The target is the copper-binding protein CusF from Alphaproteobacteria, possibly just one domain of it.

Target sequence: MKGMSGMAGMDKKAPAAKTGQGVGVITAIDAKANKLTIQHGPIPAVGWPAMTVAFKANPPTLLRGLRVGQRIGFDVKTQGMAAEVTAVRPQ

Starting nanobody (both chains are numbered sequentially, with no antibody numbering scheme): QVQLAESGGGLVQPGGSLRLSCSASGGTSGIAAMGWYRQAPGKQRELVASIFMNPGGVTNYADSVKGRFTISRDNVEKRVYLEMNNLKPEDTAVYYCNALKDADYYWGQGTQVTVSS

Here is the predicted structure of the unmutated complex.
Amino acid sequence: MKGMSGMAGMDKKAPAAKTGQGVGVITAIDAKANKLTIQHGPIPAVGWPAMTVAFKANPPTLLRGLRVGQRIGFDVKTQGMAAEVTAVRPQ
Amino acid sequence: QVQLAESGGGLVQPGGSLRLSCSASGGTSGIAAMGWYRQAPGKQRELVASIFMNPGGVTNYADSVKGRFTISRDNVEKRVYLEMNNLKPEDTAVYYCNALKDADYYWGQGTQVTVSS
């Protein structure tokens, strides 16, 4: 299947982006991988249930000052099933 | 890394049914969701159906397939299925299995579904 190889993160004819807001508790931070794991409530705007899942942070500087156990509000942008945290707020 | 293998595509008449299968292997820990996308010639790739790995197994469907397609997963969470009923010519596309694992997504190679009289 030509053109599909290496398509993780590619924008060619990508699904439309959706945005939503969540609230949750940080359960892990991997700053080197630019990842944040959140145990969050439902995010209806993007069709996500309550779950614990890892997100990429965009921009990566959002990870500064965050701690495991911290309760946060956050913005998420999804494209299909892929998701990034785009803003973080203290709760 | 996780590898996804699709099967079950083919040629079918309008009103017919097909069942797609996708098997995940090679480190399935951390998969948060799996789903099916499709891409018809000249069109954007679109999400068809997804299922989350939470205990409730929350599903989502594109409006164009609601009531006709059903996504499911097996009891051991290594495989997802797309049951496609009442197929229409506009369902013709390459169907791709997709998995969200550890904030990254992975794709299968795709399987062709053709609905033609």

Every structure and outcome here is a computed prediction, with no affinity measured.

We start with N54Y in the binder's CDR2 and A103P in its CDR3, a pair predicted to be very harmful to binding. Originally, Asn54 rests on the target's Pro49, and Ala103 nestles against its Lys35, Ala54, Phe55 and Lys56. The variant finds no reliable pose. Tyrosine adds bulk and proline restricts the backbone, so either could be responsible.

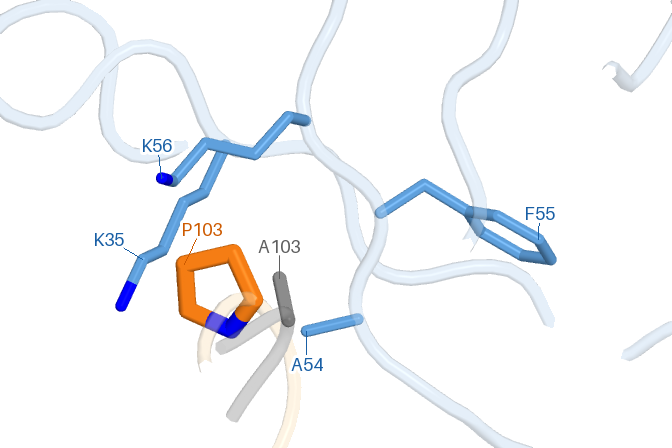
A103P laid onto the earlier pose by target Lys35, Ala54, Phe55 and Lys56, with the old side chain gray, the new one orange and the target's residues blue. Throughout, dashed lines are the polar contacts of just the one model drawn; the text counts only contacts that most of the models share.

Next, A103S is computed against the starting design, and the outcome is strongly negative for binding. One added hydroxyl is enough to leave the model without a convincing complex. Alanine's methyl group probably suits its snug spot against the target's Lys35 and Ala54 to Lys56, where a polar group may shed water without finding a partner.

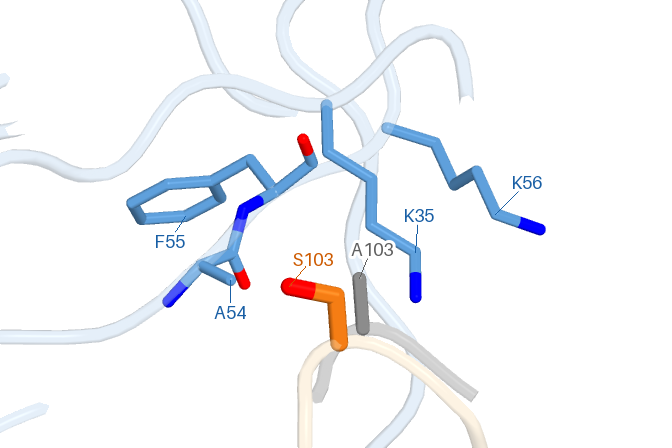
A103S laid onto the earlier pose, beside target Lys35, Ala54, Phe55 and Lys56.

If M34L is introduced into CDR1, binding is predicted to improve. Both methionine and leucine only graze the target's Met81, so the contacts don't explain the gain. Leucine may help indirectly by steadying the nanobody beneath its loops. This becomes the best design so far, and Leu34 carries forward.

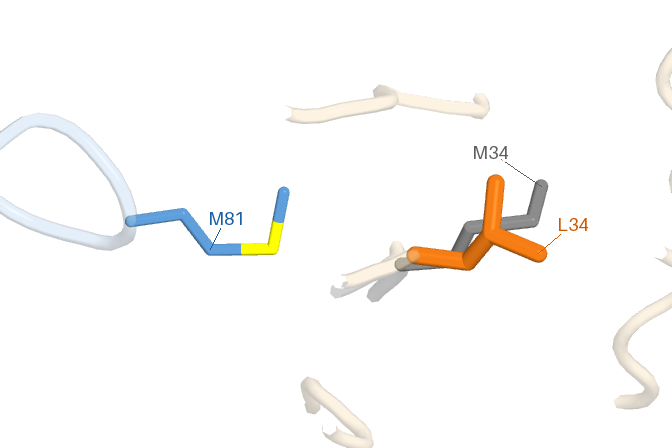
M34L near target Met81.

Let's talk about F52K in CDR2 together with Y105M in CDR3. In the model they hurt binding badly, leaving no dependable pose. The binder's Phe52 had lain against the target's Trp48, Pro49 and Met51, a greasy patch that seems a poor home for a charged lysine. Its Tyr105 had pressed on target Met81 and Ala82 and hydrogen-bonded to the backbone of Ala83, a bond methionine's side chain is unlikely to replace. We can't divide the loss between them.

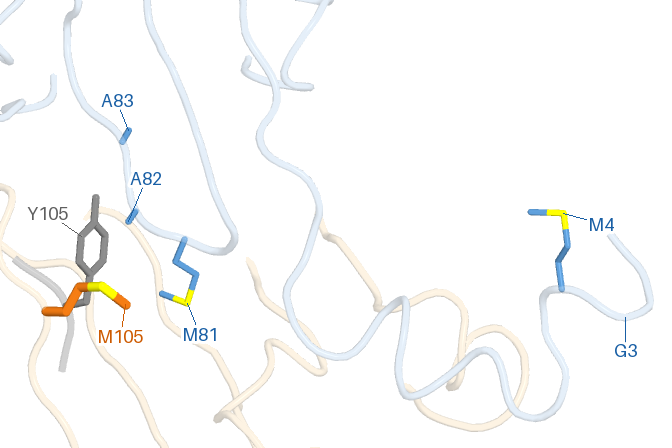
Y105M among target Gly3, Met4, Met81, Ala82 and Ala83.

A variant with F52Y and D102P is built from the best design so far, and it is expected to be much the weaker binder. No clear pose emerges. Tyrosine brings a hydroxyl to Phe52's nonpolar patch, while proline could distort CDR3 where the backbone of Asp102 hydrogen-bonds to the target's Lys35. Both are plausible causes.

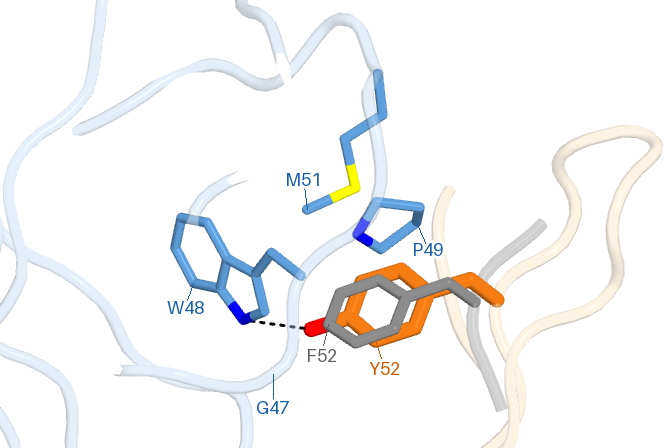
F52Y beside target Gly47, Trp48, Pro49 and Met51.

For D102K, the prediction is highly unfavorable. The binder's Asp102 bonds to the target's Lys35 through its backbone, which lysine could in principle do too, yet the complex no longer takes a definite shape. Charge is a likely reason, since the mutation trades a negative side chain for a positive one near a target lysine.

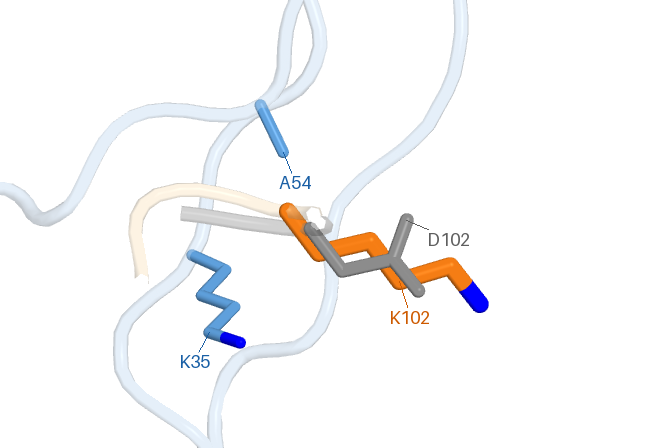
D102K next to target Lys35 and Ala54.

For binding to CusF, combining A33P in CDR1 with Y106R in CDR3 is modelled as very damaging. The binder's Ala33 had touched target Met81, and its Tyr106 had leaned on Gly3 near the target's N-terminus. With a rigid proline and a charged arginine in their places, the model cannot settle on a pose, and neither mutation can be singled out.

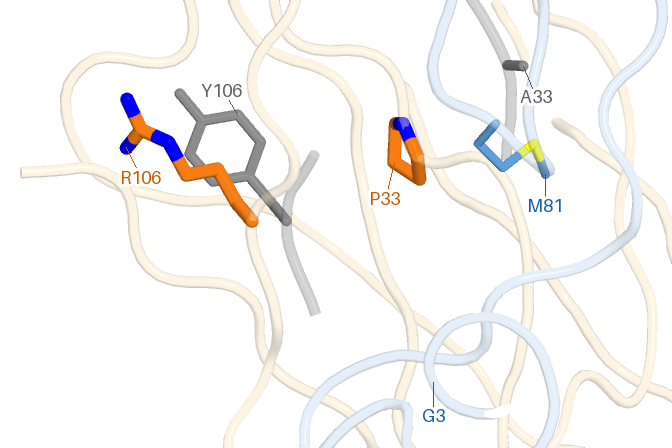
Y106R and A33P, with target Gly3 and Met81.

Computed against the best design so far, V58L comes out sharply negative for binding. Val58, in CDR2, sits against the target's Pro49. Leucine is also hydrophobic, but no trustworthy pose survives the swap. Shape may matter here, as leucine reaches farther and branches farther from the backbone.

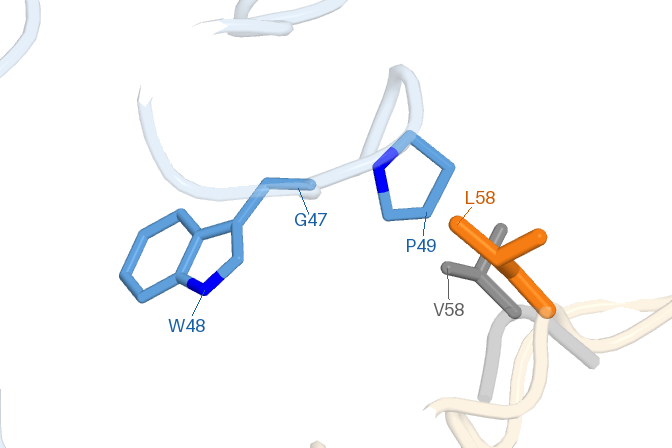
V58L by target Gly47, Trp48 and Pro49.

Introduce Y106G, and binding is expected to weaken greatly. The ring that rested on the target's Gly3 is gone, and the placement of the whole binder becomes uncertain. That is a big effect for a modest contact, so glycine may also be loosening the end of CDR3.

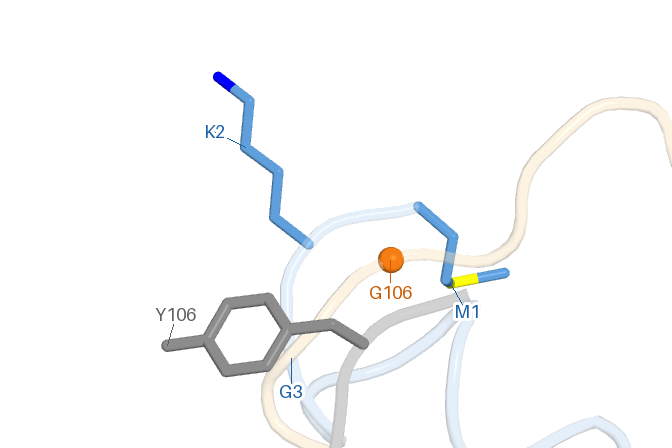
Y106G laid onto the earlier pose, near target Met1, Lys2 and Gly3.

Now consider Y106K at the same position. It hurts predicted binding, though less than glycine does. The pose shifts, and lysine makes no lasting contact with the target to replace the one with Gly3. Every replacement tried here removes the aromatic ring, which may support the loop as well as touch the target.

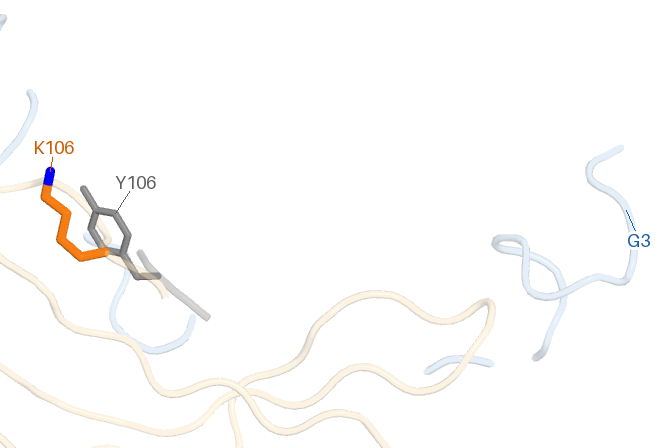
Y106K near target Gly3.

The variant carrying G35F in CDR1 and F52Y in CDR2 is predicted to bind far more weakly than the best design so far. It has no credible pose. The binder's Gly35 only brushes the target's Met81, and a phenyl ring there could crowd that methionine out. But position 52 also gains a hydroxyl against target Trp48, Pro49 and Met51, so the cause stays ambiguous.

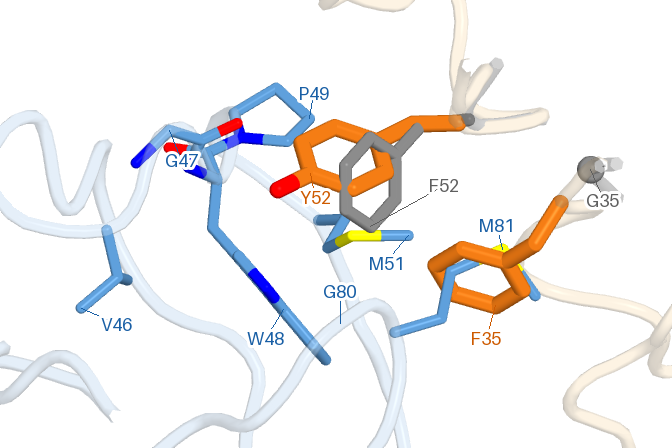
F52Y and G35F laid onto the earlier pose, with target Trp48, Pro49, Met51 and Met81 among the residues drawn.

For L100W in CDR3, the forecast is favorable. Leucine touched the target's Trp48, while tryptophan keeps that contact and extends to Met51, Val53, Phe55 and Ala83. The binder's framework residues Tyr37 and Leu47 also come to rest on target Met81. The broad ring apparently covers more of this hydrophobic surface, and Trp100 joins Leu34 in the best design so far.

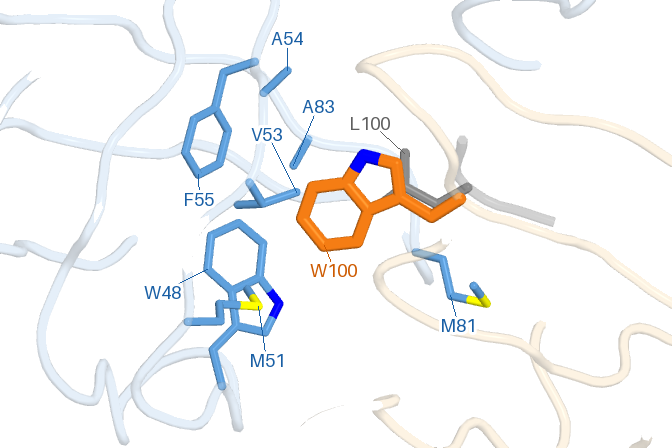
L100W among target Trp48, Met51, Val53, Ala54, Phe55, Met81 and Ala83.

F52H is computed to be very harmful to binding. Of phenylalanine's target partners, histidine holds on to Trp48 but lets go of Pro49 and Met51. The pose moves: the binder's Ala33 and Trp100 meet target Met81, and Trp100 reaches Ala82, but Tyr37 and Leu47 leave Met81 and Asn60 loses its hydrogen bond to the backbone of target Gly47. A smaller, more polar ring seems unable to anchor this patch.

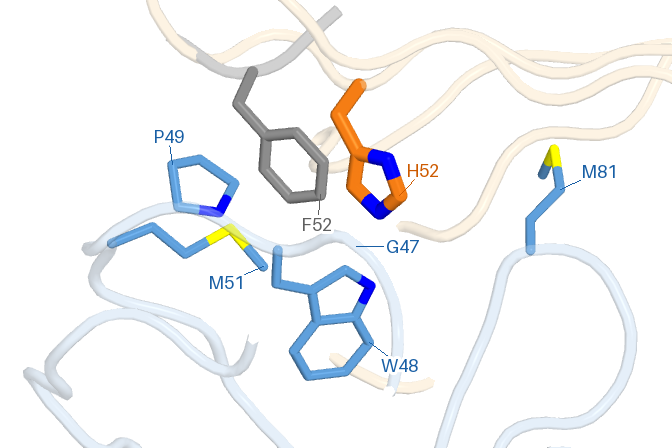
F52H with target Gly47, Trp48, Pro49, Met51 and Met81.

Set against the best design so far, S50T in CDR2 is flat for predicted binding. Threonine lies against the target's Met81 just as serine does. The extra methyl group seems to fit without adding anything, so Ser50 stays.

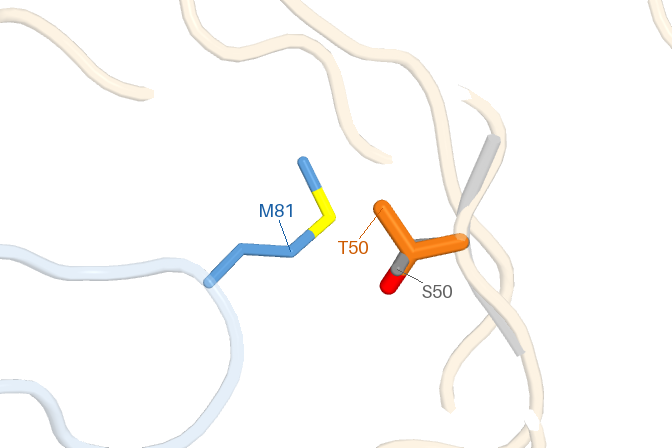
S50T against target Met81.

If S50A is introduced instead, modelled binding weakens. Alanine still touches the target's Met81, so the contacts offer no explanation. Serine and threonine share a hydroxyl that alanine lacks, which hints that this group is useful, perhaps in organizing the binder's own surface.

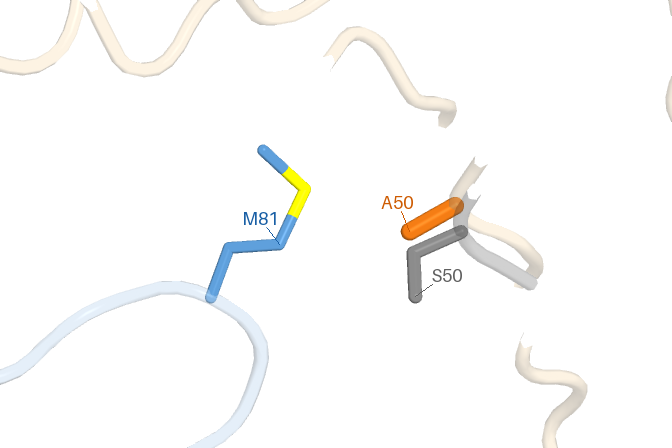
S50A against target Met81.

Let's look at F52M paired with D104Y in CDR3. Together they hurt predicted binding, and the nanobody docks in a different way. Met52 touches the target's Met51 and Thr52, giving up Trp48 and Pro49. Asp104's salt bridge to target Lys35 disappears, and the new tyrosine lies on Met81 and Ala82. An aromatic anchor and a charge pair go at once, and either loss could drive the rearrangement.

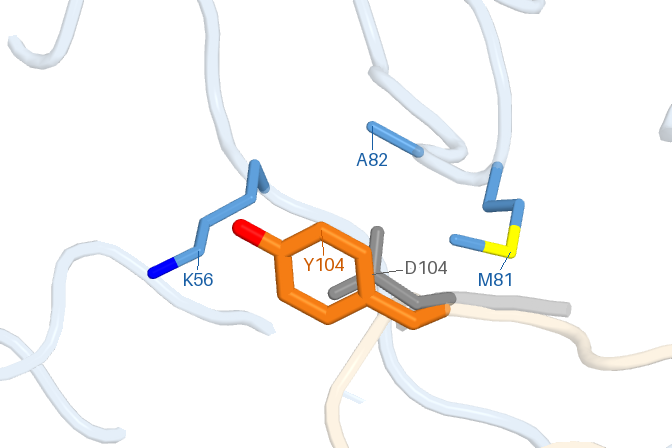
D104Y with target Lys56, Met81 and Ala82, the old binder laid onto the new pose.

The G35N variant, built from the best design so far, is expected to be the weaker binder. Asparagine makes no consistent target contact, and the pose slides. The binder's Tyr37 and Ser50 come off the target's Met81, and Tyr105 loses a backbone-to-backbone hydrogen bond with target Met4. As the G35F pair also suggests, glycine's value may be the room it leaves for Met81.

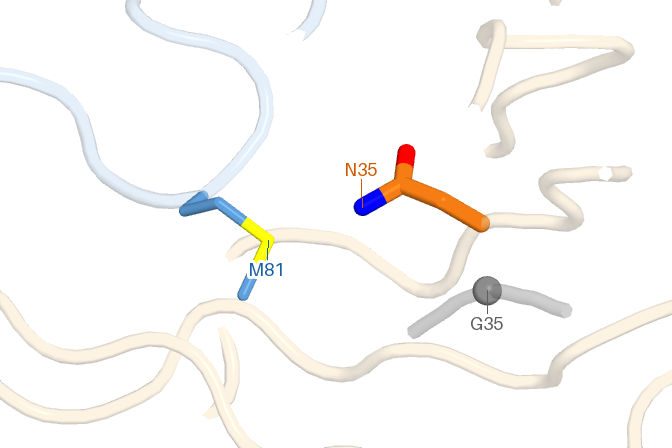
G35N near target Met81.

W100L with Y105Q, both in CDR3, gets a favorable prediction. The restored Leu100 touches the target's Trp48 and Met81, giving up tryptophan's wider reach. Gln105 only skims target Met4, Met81 and Ala82, where tyrosine had packed closely and hydrogen-bonded to the backbone of Met4, Met81 and Ala83. The binder's Ala103 also leaves target Lys56, and Tyr106 leaves Gly3.

These thinner contacts don't account for the gain. However, the variant differs from the earlier M34L design only by Y105Q, and it beats the tryptophan design that had already surpassed that one. So glutamine helps when position 100 is leucine, though we can't say whether the reversion itself helps. Both mutations are kept in the best design so far.

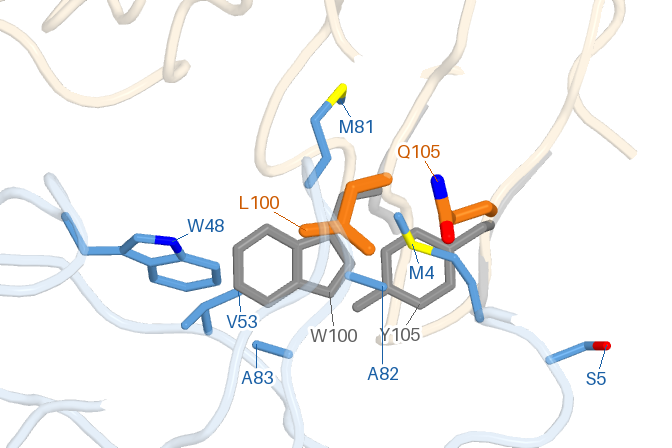
Y105Q and W100L with target Met4, Ser5, Trp48, Val53, Met81, Ala82 and Ala83.

On its own, F52Y is predicted to be harmful to binding. Tyrosine stays against the target's Trp48 and Met51 and even hydrogen-bonds to Trp48, but it loses Pro49. As the pose shifts, the binder's Asn54 also leaves Pro49 and its Leu100 leaves Trp48. The new bond apparently doesn't pay for the disturbed packing, and Phe52 stays.

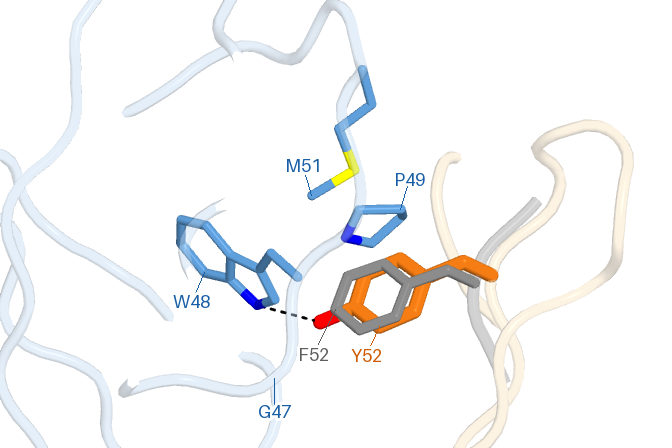
F52Y on its own, beside target Gly47, Trp48, Pro49 and Met51.

The best design overall is the starting nanobody with M34L and Y105Q. It is predicted to bind far better than the start, with a confidently modelled interface.

Final sequence: QVQLAESGGGLVQPGGSLRLSCSASGGTSGIAALGWYRQAPGKQRELVASIFMNPGGVTNYADSVKGRFTISRDNVEKRVYLEMNNLKPEDTAVYYCNALKDADQYWGQGTQVTVSS

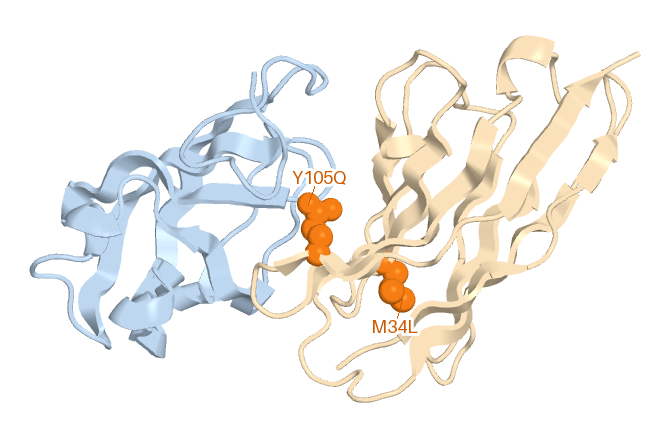
The whole final complex, with the target pale blue, the binder pale orange and the side chains that differ from the start as orange spheres.

So what does CusF want from a binder? The predictions favor a nonpolar aromatic ring on the target's Trp48, Pro49 and Met51. The binder's Phe52 supplies it, with Asn54 and a compact Val58 flanking Pro49, and every variant that replaces the phenylalanine fares worse. Position 100 suits a hydrophobic side chain against target Trp48, either leucine or tryptophan, while the binder's Ala32 covers target Val53.

The predictions also favor a cradle for the target's Met81, formed by the binder's Tyr37, Leu47, Ser50, Asn98 and Leu100, with Tyr37 hydrogen-bonding to the methionine's backbone. Keep glycine at binder position 35 and a small hydroxyl side chain at 50. Near the target's Lys35 and Lys56, the preferred CDR3 has a tiny, nonpolar Ala103 between Asp102, which makes a backbone hydrogen bond, and Asp104, which forms salt bridges to both lysines. Leu34, Gln105 and Tyr106 are favored too, although they have little direct contact in the final complex.

The models argue against polar groups at binder positions 52 and 103, a positive charge at 102, extra bulk at 35 or 58, and removing the ring at 106. Variants that add proline also do poorly, though always alongside another mutation.